# Fitting a nanobody to an acidic, partly greasy surface

How can one binder satisfy both charged glutamates and the hydrophobic side chains lying between them? That is the problem posed by this site on a plasmid stabilization system protein from Pseudomonadota. Every structure and binding outcome here is computed, and none is measured.

Target sequence: MGIVWTEEAIGDLEEILAYYYAEAGPATAQAVEERIVAEIMALTTFPERIRTSDRVPGARELVVRRLPYVVFVKGVPDGVVVLNVVHTARKFPE

Starting nanobody: QVQLQESGGGLVQPGGSLRLSCTASESASIFLRSGWYRQISGKERELVARIYRFIGTEDYSDSVKGRFTITRDNTKNTVYLQMNSLKRGDTAVYYCNANGVYNSKLRPIWGQGTQVTVSS

Backbone model:
Amino acid sequence: MGIVWTEEAIGDLEEILAYYYAEAGPATAQAVEERIVAEIMALTTFPERIRTSDRVPGARELVVRRLPYVVFVKGVPDGVVVLNVVHTARKFPE
Amino acid sequence: QVQLQESGGGLVQPGGSLRLSCTASESASIFLRSGWYRQISGKERELVARIYRFIGTEDYSDSVKGRFTITRDNTKNTVYLQMNSLKRGDTAVYYCNANGVYNSKLRPIWGQGTQVTVSS
């Protein structure tokens, strides 16, 4: 099972990390990066953490533990495509 | 202000190797994405390879997979492109690109390009 990132998902994460580097400093930004990436990469082992999305028809969600982010994914025959990484509390990371 | 300096281009025979280097002018910039693009004469600029800070893998175009390797040395603020088994179709201007955090903003930065010519 492979994990492929769309350009939009990569851009979402870059914007999140830029925010944390600016507002909370390098150590916090690195911890946020590590958590989000680890949760996504763990889908190769624990795919059951993905659930059907009410927000995006045809997509599934991974809620990032202990952070206010949701990862939208789409299943494909050979793995998972990461579509977006958005803030759970705001309509404007959606 | 951050600048990207490319080196390592030149003339090489088919089957040969070159190593391109791209060095950032400031170590305080945090590069989240770095890569190489190329422009073959008469064509649009195309992705060759990218490396991400936050993902444990690299992206390669299909035409270079297995022949080119991108790596990053954070201690030197340098991204490398090792080009092996070069073909005449690899002749192009190669551009370094980075997306990074600078002055609290995500900024794309391009180098000026370095010519790679594969010819017998």

Residues are numbered sequentially along each chain, not by an antibody scheme.

The site is mostly helical. At the start, the binder's Arg33 forms salt bridges with target Glu7 and Glu14, Arg50 with Glu7, and Arg53 with Glu33. Binder Ile30, Leu32, Tyr52, Phe54, Ile55, Val101 and Leu106 supply the packing. Each mutant is compared with its parent, the best design so far.

## Mutant 1

With Y52K, R53G and I55T, does the binder become less sticky?

Yes, it is predicted to be less sticky. In the parent's CDR2, Tyr52 packs on target Ile10, Arg53 pairs with Glu33, and Ile55 rests on Trp5. The mutant has no reliable pose, plausibly because it gives up a salt bridge while making two hydrophobic contacts more polar. The parent stays.

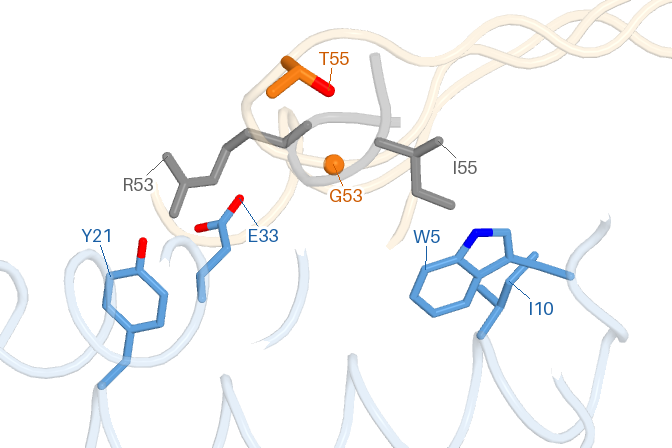
R53G and I55T laid onto the parent's pose near target Trp5, Ile10, Tyr21 and Glu33, with old side chains gray, new ones orange and target residues blue. In every panel, a dashed line is a polar contact in that particular model; the description keeps to bonds found in a majority of the models.

## Mutant 2

Would swapping the parent for the S34A, N103R mutant improve our hit?

Yes, a predicted improvement, and both substitutions carry forward. Neither position 34 in CDR1 nor 103 in CDR3 touches the target steadily, before or after, so contacts do not explain the gain. Extra positive charge might suit this acidic site from a distance.

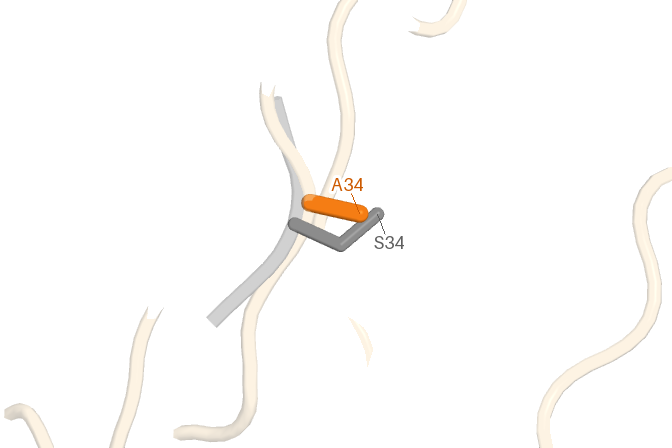
S34A, with no target residue close enough to draw.

## Mutant 3

How do A28G, R50Y and L106P alter recognition of the target?

Predicted recognition worsens sharply, and the parent stays. Binder Ala28 has no steady contact, but Arg50 bridges to target Glu7 and Leu106 lies against Glu14, Glu15 and Ala18. Tyrosine cannot replace the charge, and proline may distort CDR3. Either could explain why no dependable pose emerges.

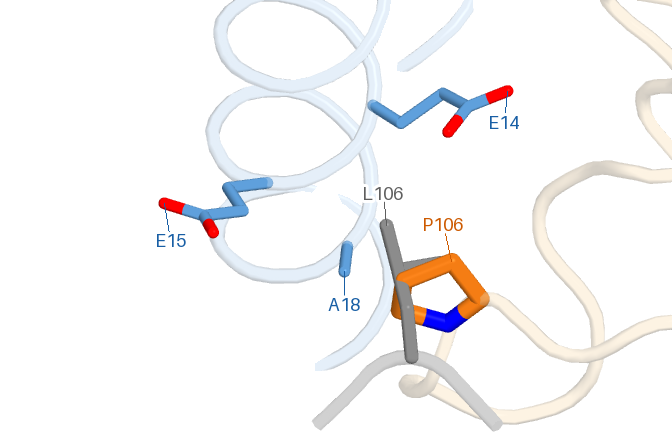
L106P beside target Glu14, Glu15 and Ala18.

## Mutant 4

Which way does binding move with F54N and S104D?

Predicted binding stays about level, so the parent remains. Binder Phe54, which in this parent packs on target Gln30, Glu33, Glu34 and Val37, becomes an asparagine that hydrogen-bonds to Glu33. Asp104 packs on target Ala22, which Ser104 only grazes. Binder Asn99 also gains packing on Glu14, while Arg33 loses it on Ile10. The gains and losses may cancel.

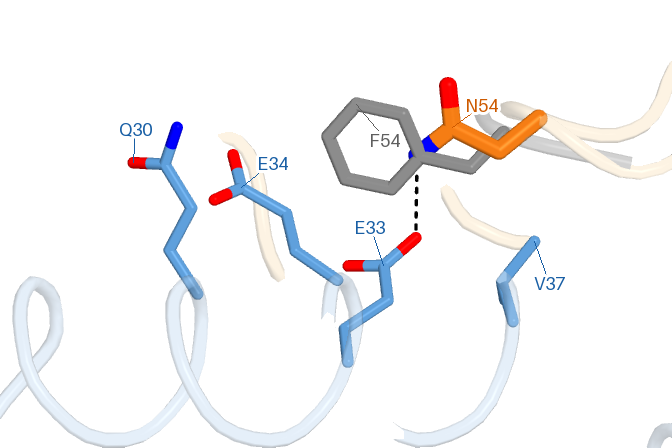
F54N near target Gln30, Glu33, Glu34 and Val37.

## Mutant 5

S29D and L32T: keep or toss?

Toss, as predicted binding is far worse. In the parent's CDR1, Ser29 brushes target Tyr21 and Leu32 packs on Leu13 and Glu14. The mutant cannot be placed with confidence. Threonine offers less hydrophobic surface, and aspartate brings negative charge toward an acidic target, so both are suspects.

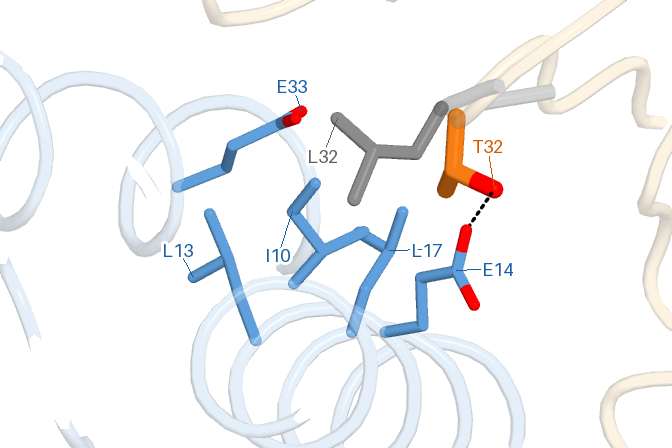
L32T near target Ile10, Leu13, Glu14, Leu17 and Glu33.

## Mutant 6

What would you anticipate from I30M, Y52I and N99R?

A predicted improvement, making this the new parent. Binder Met30 keeps the packing on target Tyr21, and Ile52 keeps that on Ile10. In CDR3, Arg99 turns a hydrogen bond with Glu14 into a salt bridge, an attractive explanation, though it is not tested alone.

The pose also shifts. Binder Phe54 gains packing on target Ile10 and Glu14, while Arg33 loses packing on both and Leu32 leaves Leu13.

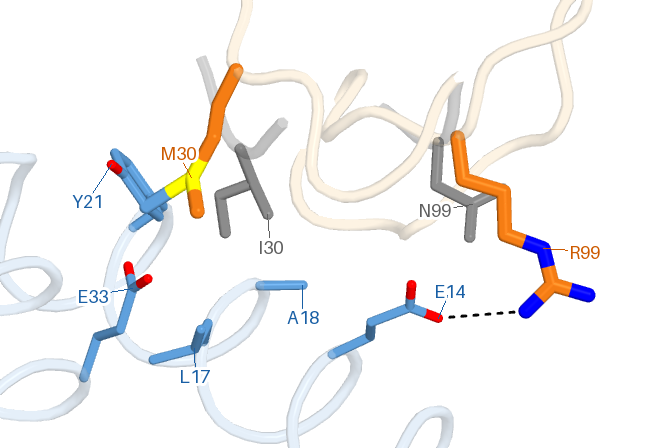
I30M and N99R among target Glu14, Leu17, Ala18, Tyr21 and Glu33.

## Mutant 7

Do M30R and I52R make the binder less sticky?

Yes, far less sticky in the prediction, and neither is kept. Binder Met30 on target Tyr21 and Ile52 on Ile10 both give way to long, charged side chains, and no convincing pose remains. Even among glutamates, these particular spots may need nonpolar partners.

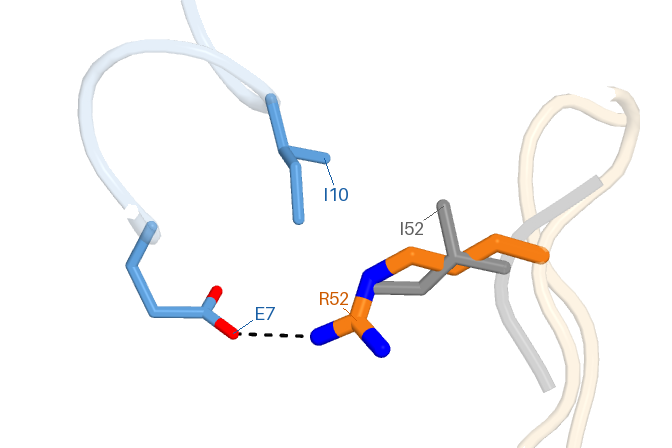
I52R beside target Glu7 and Ile10.

## Mutant 8

Would the I52R, R99K mutant improve on the parent?

No, it is a large predicted setback with no trustworthy pose, and the parent stays. Lysine could in principle preserve binder Arg99's salt bridge with target Glu14. Replacing Ile52 with a charge next to target Ile10 is the more drastic change, and so the likelier cause.

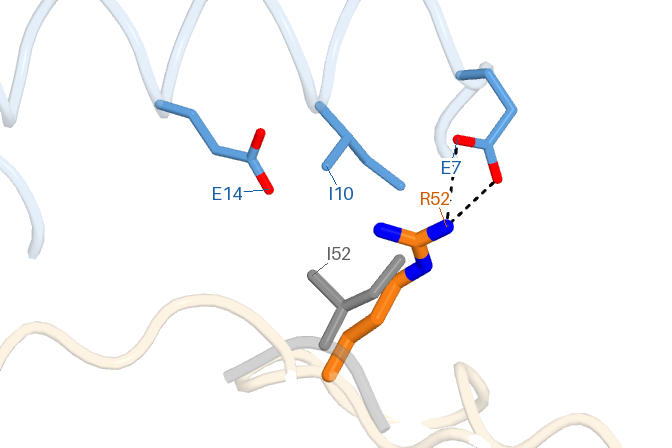
I52R near target Glu7, Ile10 and Glu14.

## Mutant 9

What do R33K and R53G do to recognition?

Predicted recognition worsens greatly, so both are dropped. The parent's Arg33 pairs with target Glu14, and its Arg53 with target Glu33. Glycine removes one charge, while lysine keeps the other but has shorter reach and fewer hydrogen-bond donors. Disturbing both bridges may be why the pose becomes uncertain.

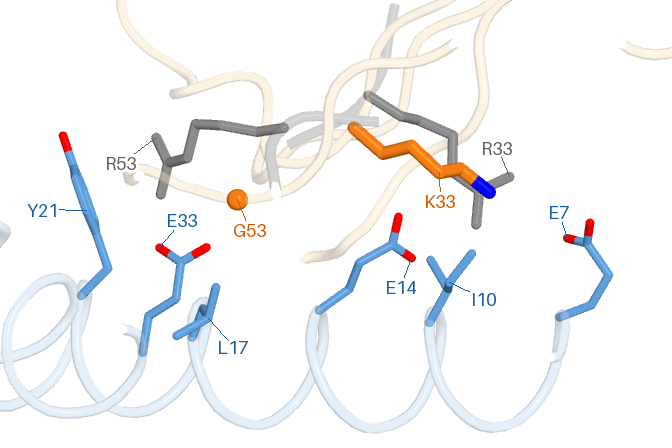
R33K and R53G near target Glu7, Ile10, Glu14, Leu17, Tyr21 and Glu33.

## Mutant 10

In which direction do M30F, I52R and V101I take binding?

Steeply downward in the model, leaving the parent in place. Binder Met30 and Val101 both touch target Tyr21, with Val101 also on Ala18, and bulkier replacements might crowd there. But Arg52 again displaces the isoleucine on target Ile10, and with no reliable pose the other two cannot be judged.

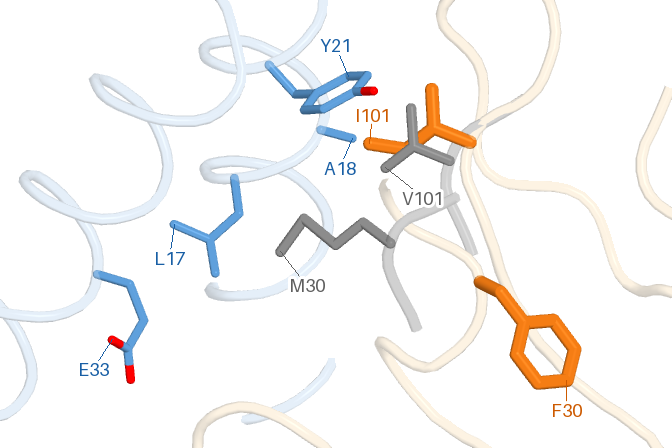
V101I and M30F near target Leu17, Ala18, Tyr21 and Glu33.

## Mutant 11

L32I and R33E: keep or toss?

Toss, since computed binding falls far and no firm pose is found. Binder Leu32 packs on target Glu14 and Leu17, where a differently branched isoleucine may fit less well. More obviously, reversing the charge of binder Arg33 would turn its attraction to Glu14 into repulsion.

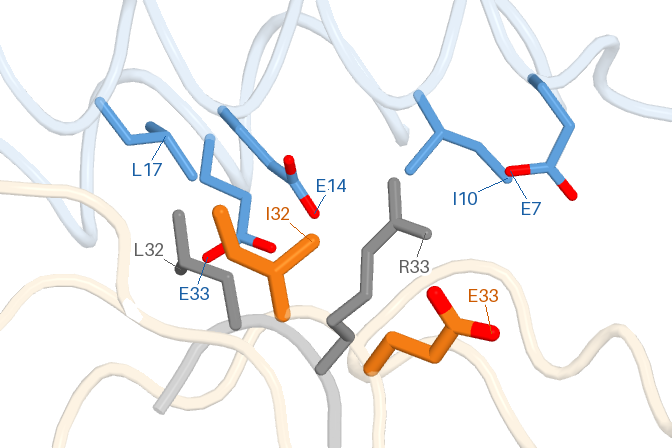
L32I and R33E near target Glu7, Ile10, Glu14, Leu17 and Glu33.

## Mutant 12

If you tried L32M and R33K, what would you expect?

A large predicted decline, and the parent stays. Both substitutions are conservative, yet the binder's packing on target Glu14 and Leu17 and its bridge to Glu14 give way to an uncertain pose. This stretch of CDR1 seems to need the right shape as well as charge and hydrophobicity, though either position could be responsible.

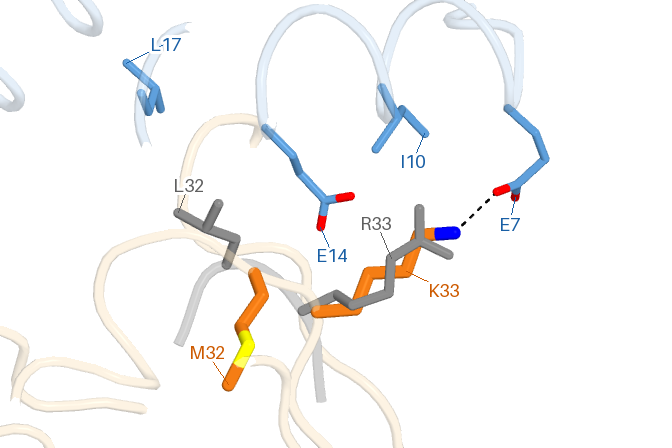
R33K and L32M near target Glu7, Ile10, Glu14 and Leu17.

## Mutant 13

With R99K and R107Q, does the binder become less sticky?

No, it is predicted to be stickier, and it becomes the parent. Binder Lys99 retains the salt bridge with target Glu14 and also packs against it. Position 107 has no steady contact either way. Binder Ser29 gains packing on target Tyr21 and Arg53 on Glu33, while Val101 leaves Ala18 and Leu106 leaves Glu14.

The two substitutions share the credit, but lysine is evidently tolerated at 99, which points further toward I52R in mutant 8.

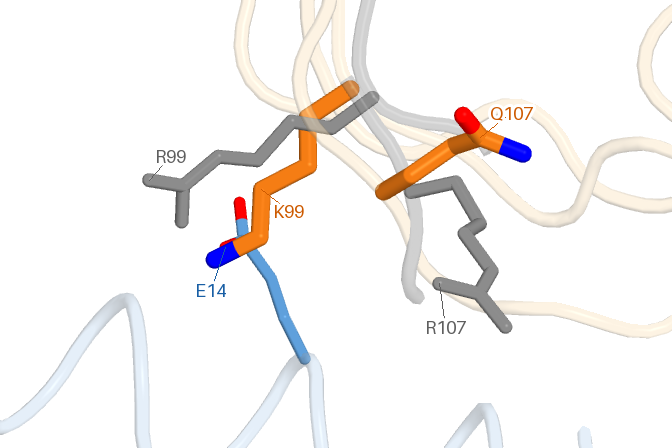
R99K and R107Q, with target Glu14.

## Mutant 14

Would swapping in A28G and Y102S improve our hit?

No, the predicted setback is large, and both are discarded. Neither binder Ala28 nor Tyr102 contacts the target steadily, and of their replacements only Gly28 grazes Tyr21. Binder Ser29 loses target Tyr21, Leu106 trades Ala18 for Glu14, and Val101 regains Ala18. These small changes hardly explain the drop, so the original residues may support loop shape.

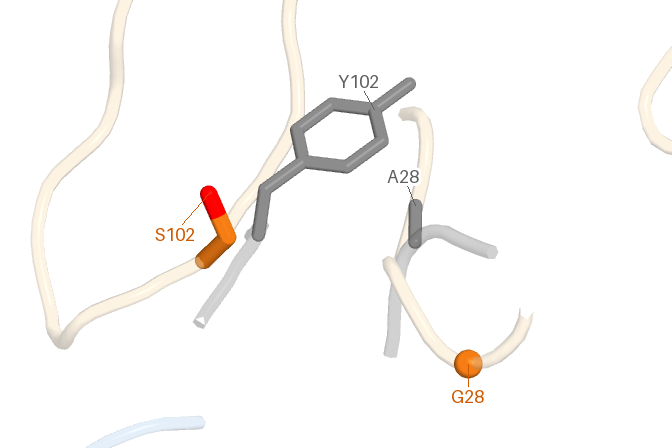
A28G and Y102S, with the parent laid onto the mutant's pose and no target residue close enough to draw.

## Mutant 15

How do M30R and I52R alter recognition in the current parent?

Predicted recognition is far worse, and the parent stays. Binder Met30 now covers target Leu17 as well as Tyr21, and Ile52 still meets Ile10. As in mutant 7, two arginines leave no credible pose, presumably because they put charge against nonpolar surfaces.

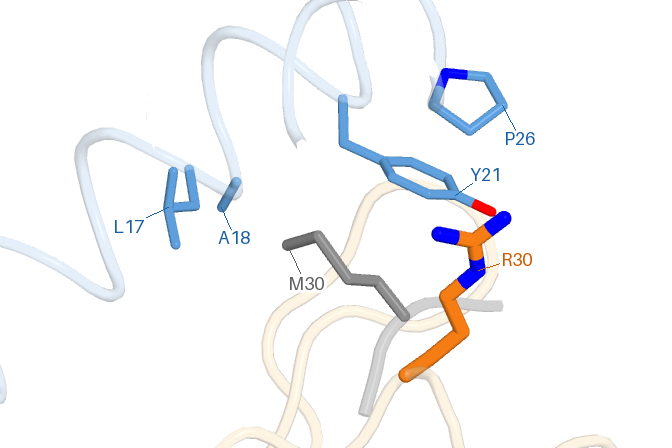
M30R near target Leu17, Ala18, Tyr21 and Pro26.

## Mutant 16

Which way does binding go with I52R and F54L?

Sharply downward, as modelled, and neither carries forward. Binder Phe54 now spans target Trp5, Ile10, Leu13, Glu14, Leu17 and Glu33, and a smaller leucine might cover less. Yet a mutant carrying Asn54 holds level in an earlier parent, whereas every mutant replacing Ile52 with arginine beside Ile10 lacks a settled pose, as this one does. F54L cannot be blamed separately.

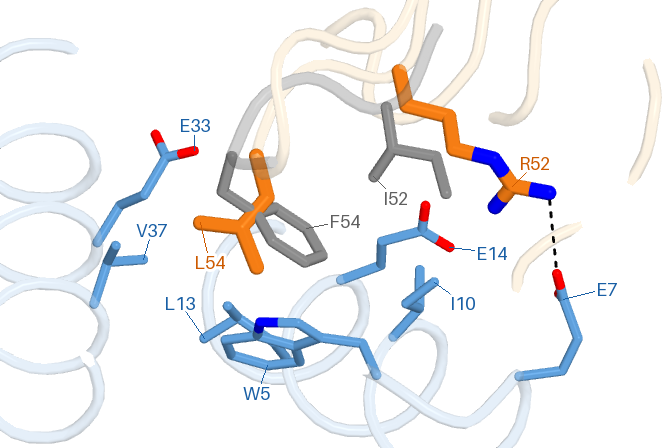
F54L and I52R near target Trp5, Glu7, Ile10, Leu13, Glu14, Glu33 and Val37.

## Mutant 17

M30R and K99R: keep or toss?

Toss, because predicted binding worsens. Binder Arg30 only skims target Tyr21 and Pro26, where methionine packs on Leu17 and Tyr21. Arg99 keeps the bridge to Glu14 without lysine's packing. Binder Ser29 loses Tyr21, and Arg53 loses packing on Glu33 while gaining a hydrogen bond to Tyr21. Leu32 picks up target Leu17, and Val101 picks up Ala18.

A pose survives here with Arg30, suggesting that Arg52 is the more disruptive change in mutants 7 and 15.

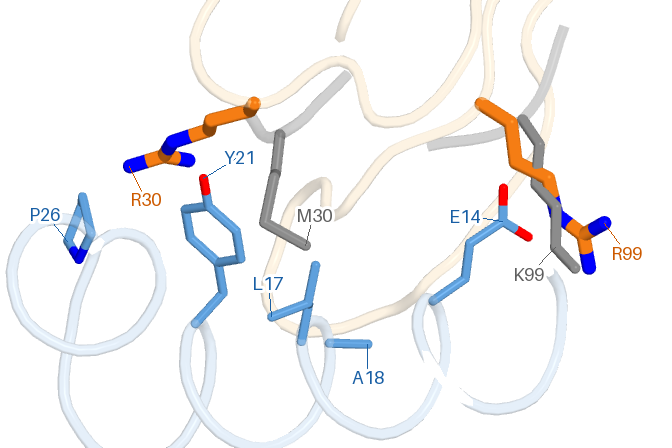
M30R and K99R near target Glu14, Leu17, Ala18, Tyr21 and Pro26.

## What does this target want from a binder?

The best design is mutant 13, which carries I30M, S34A, Y52I, N99K, N103R and R107Q. Its predicted binding is far better than the starting design's, with moderate confidence in the interface.

Final sequence: QVQLQESGGGLVQPGGSLRLSCTASESASMFLRAGWYRQISGKERELVARIIRFIGTEDYSDSVKGRFTITRDNTKNTVYLQMNSLKRGDTAVYYCNAKGVYRSKLQPIWGQGTQVTVSS

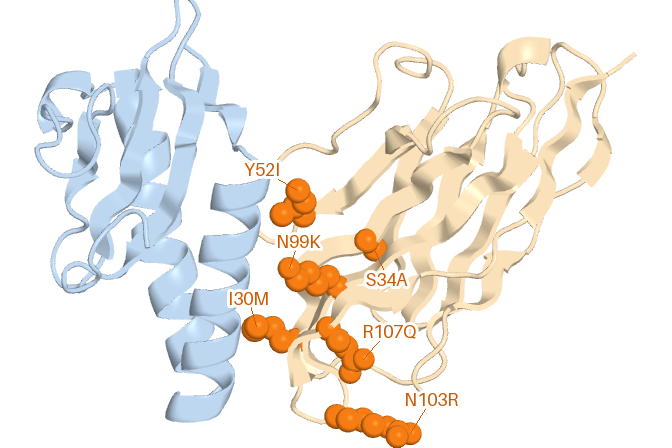
The final complex, with the target pale blue, the binder pale orange and side chains that differ from the start as orange spheres.

The predictions favor positive charges aimed at particular target glutamates: binder Arg33 at Glu7 and Glu14, Arg50 at Glu7, Arg53 at Glu33, and Lys99 at Glu14. Between these, they favor hydrophobic side chains: binder Met30 on target Leu17 and Tyr21, Ile52 on Ile10, and Ile55 on Trp5 and Ile10. Binder Leu32 and Leu106 pack along the helix bearing Glu14 and Ala18, and Ser29 meets Tyr21. Phe54 makes broad contact, though it is not shown to be essential.

Although the substitutions are tested only in combination, the predictions argue against a positive charge at binder position 52 and, less strongly, at 30. They also discourage replacing Arg33, Arg50 or Arg53, altering Leu32 even conservatively, and assuming that residues without steady contacts, such as Ala28 and Tyr102, are free to change.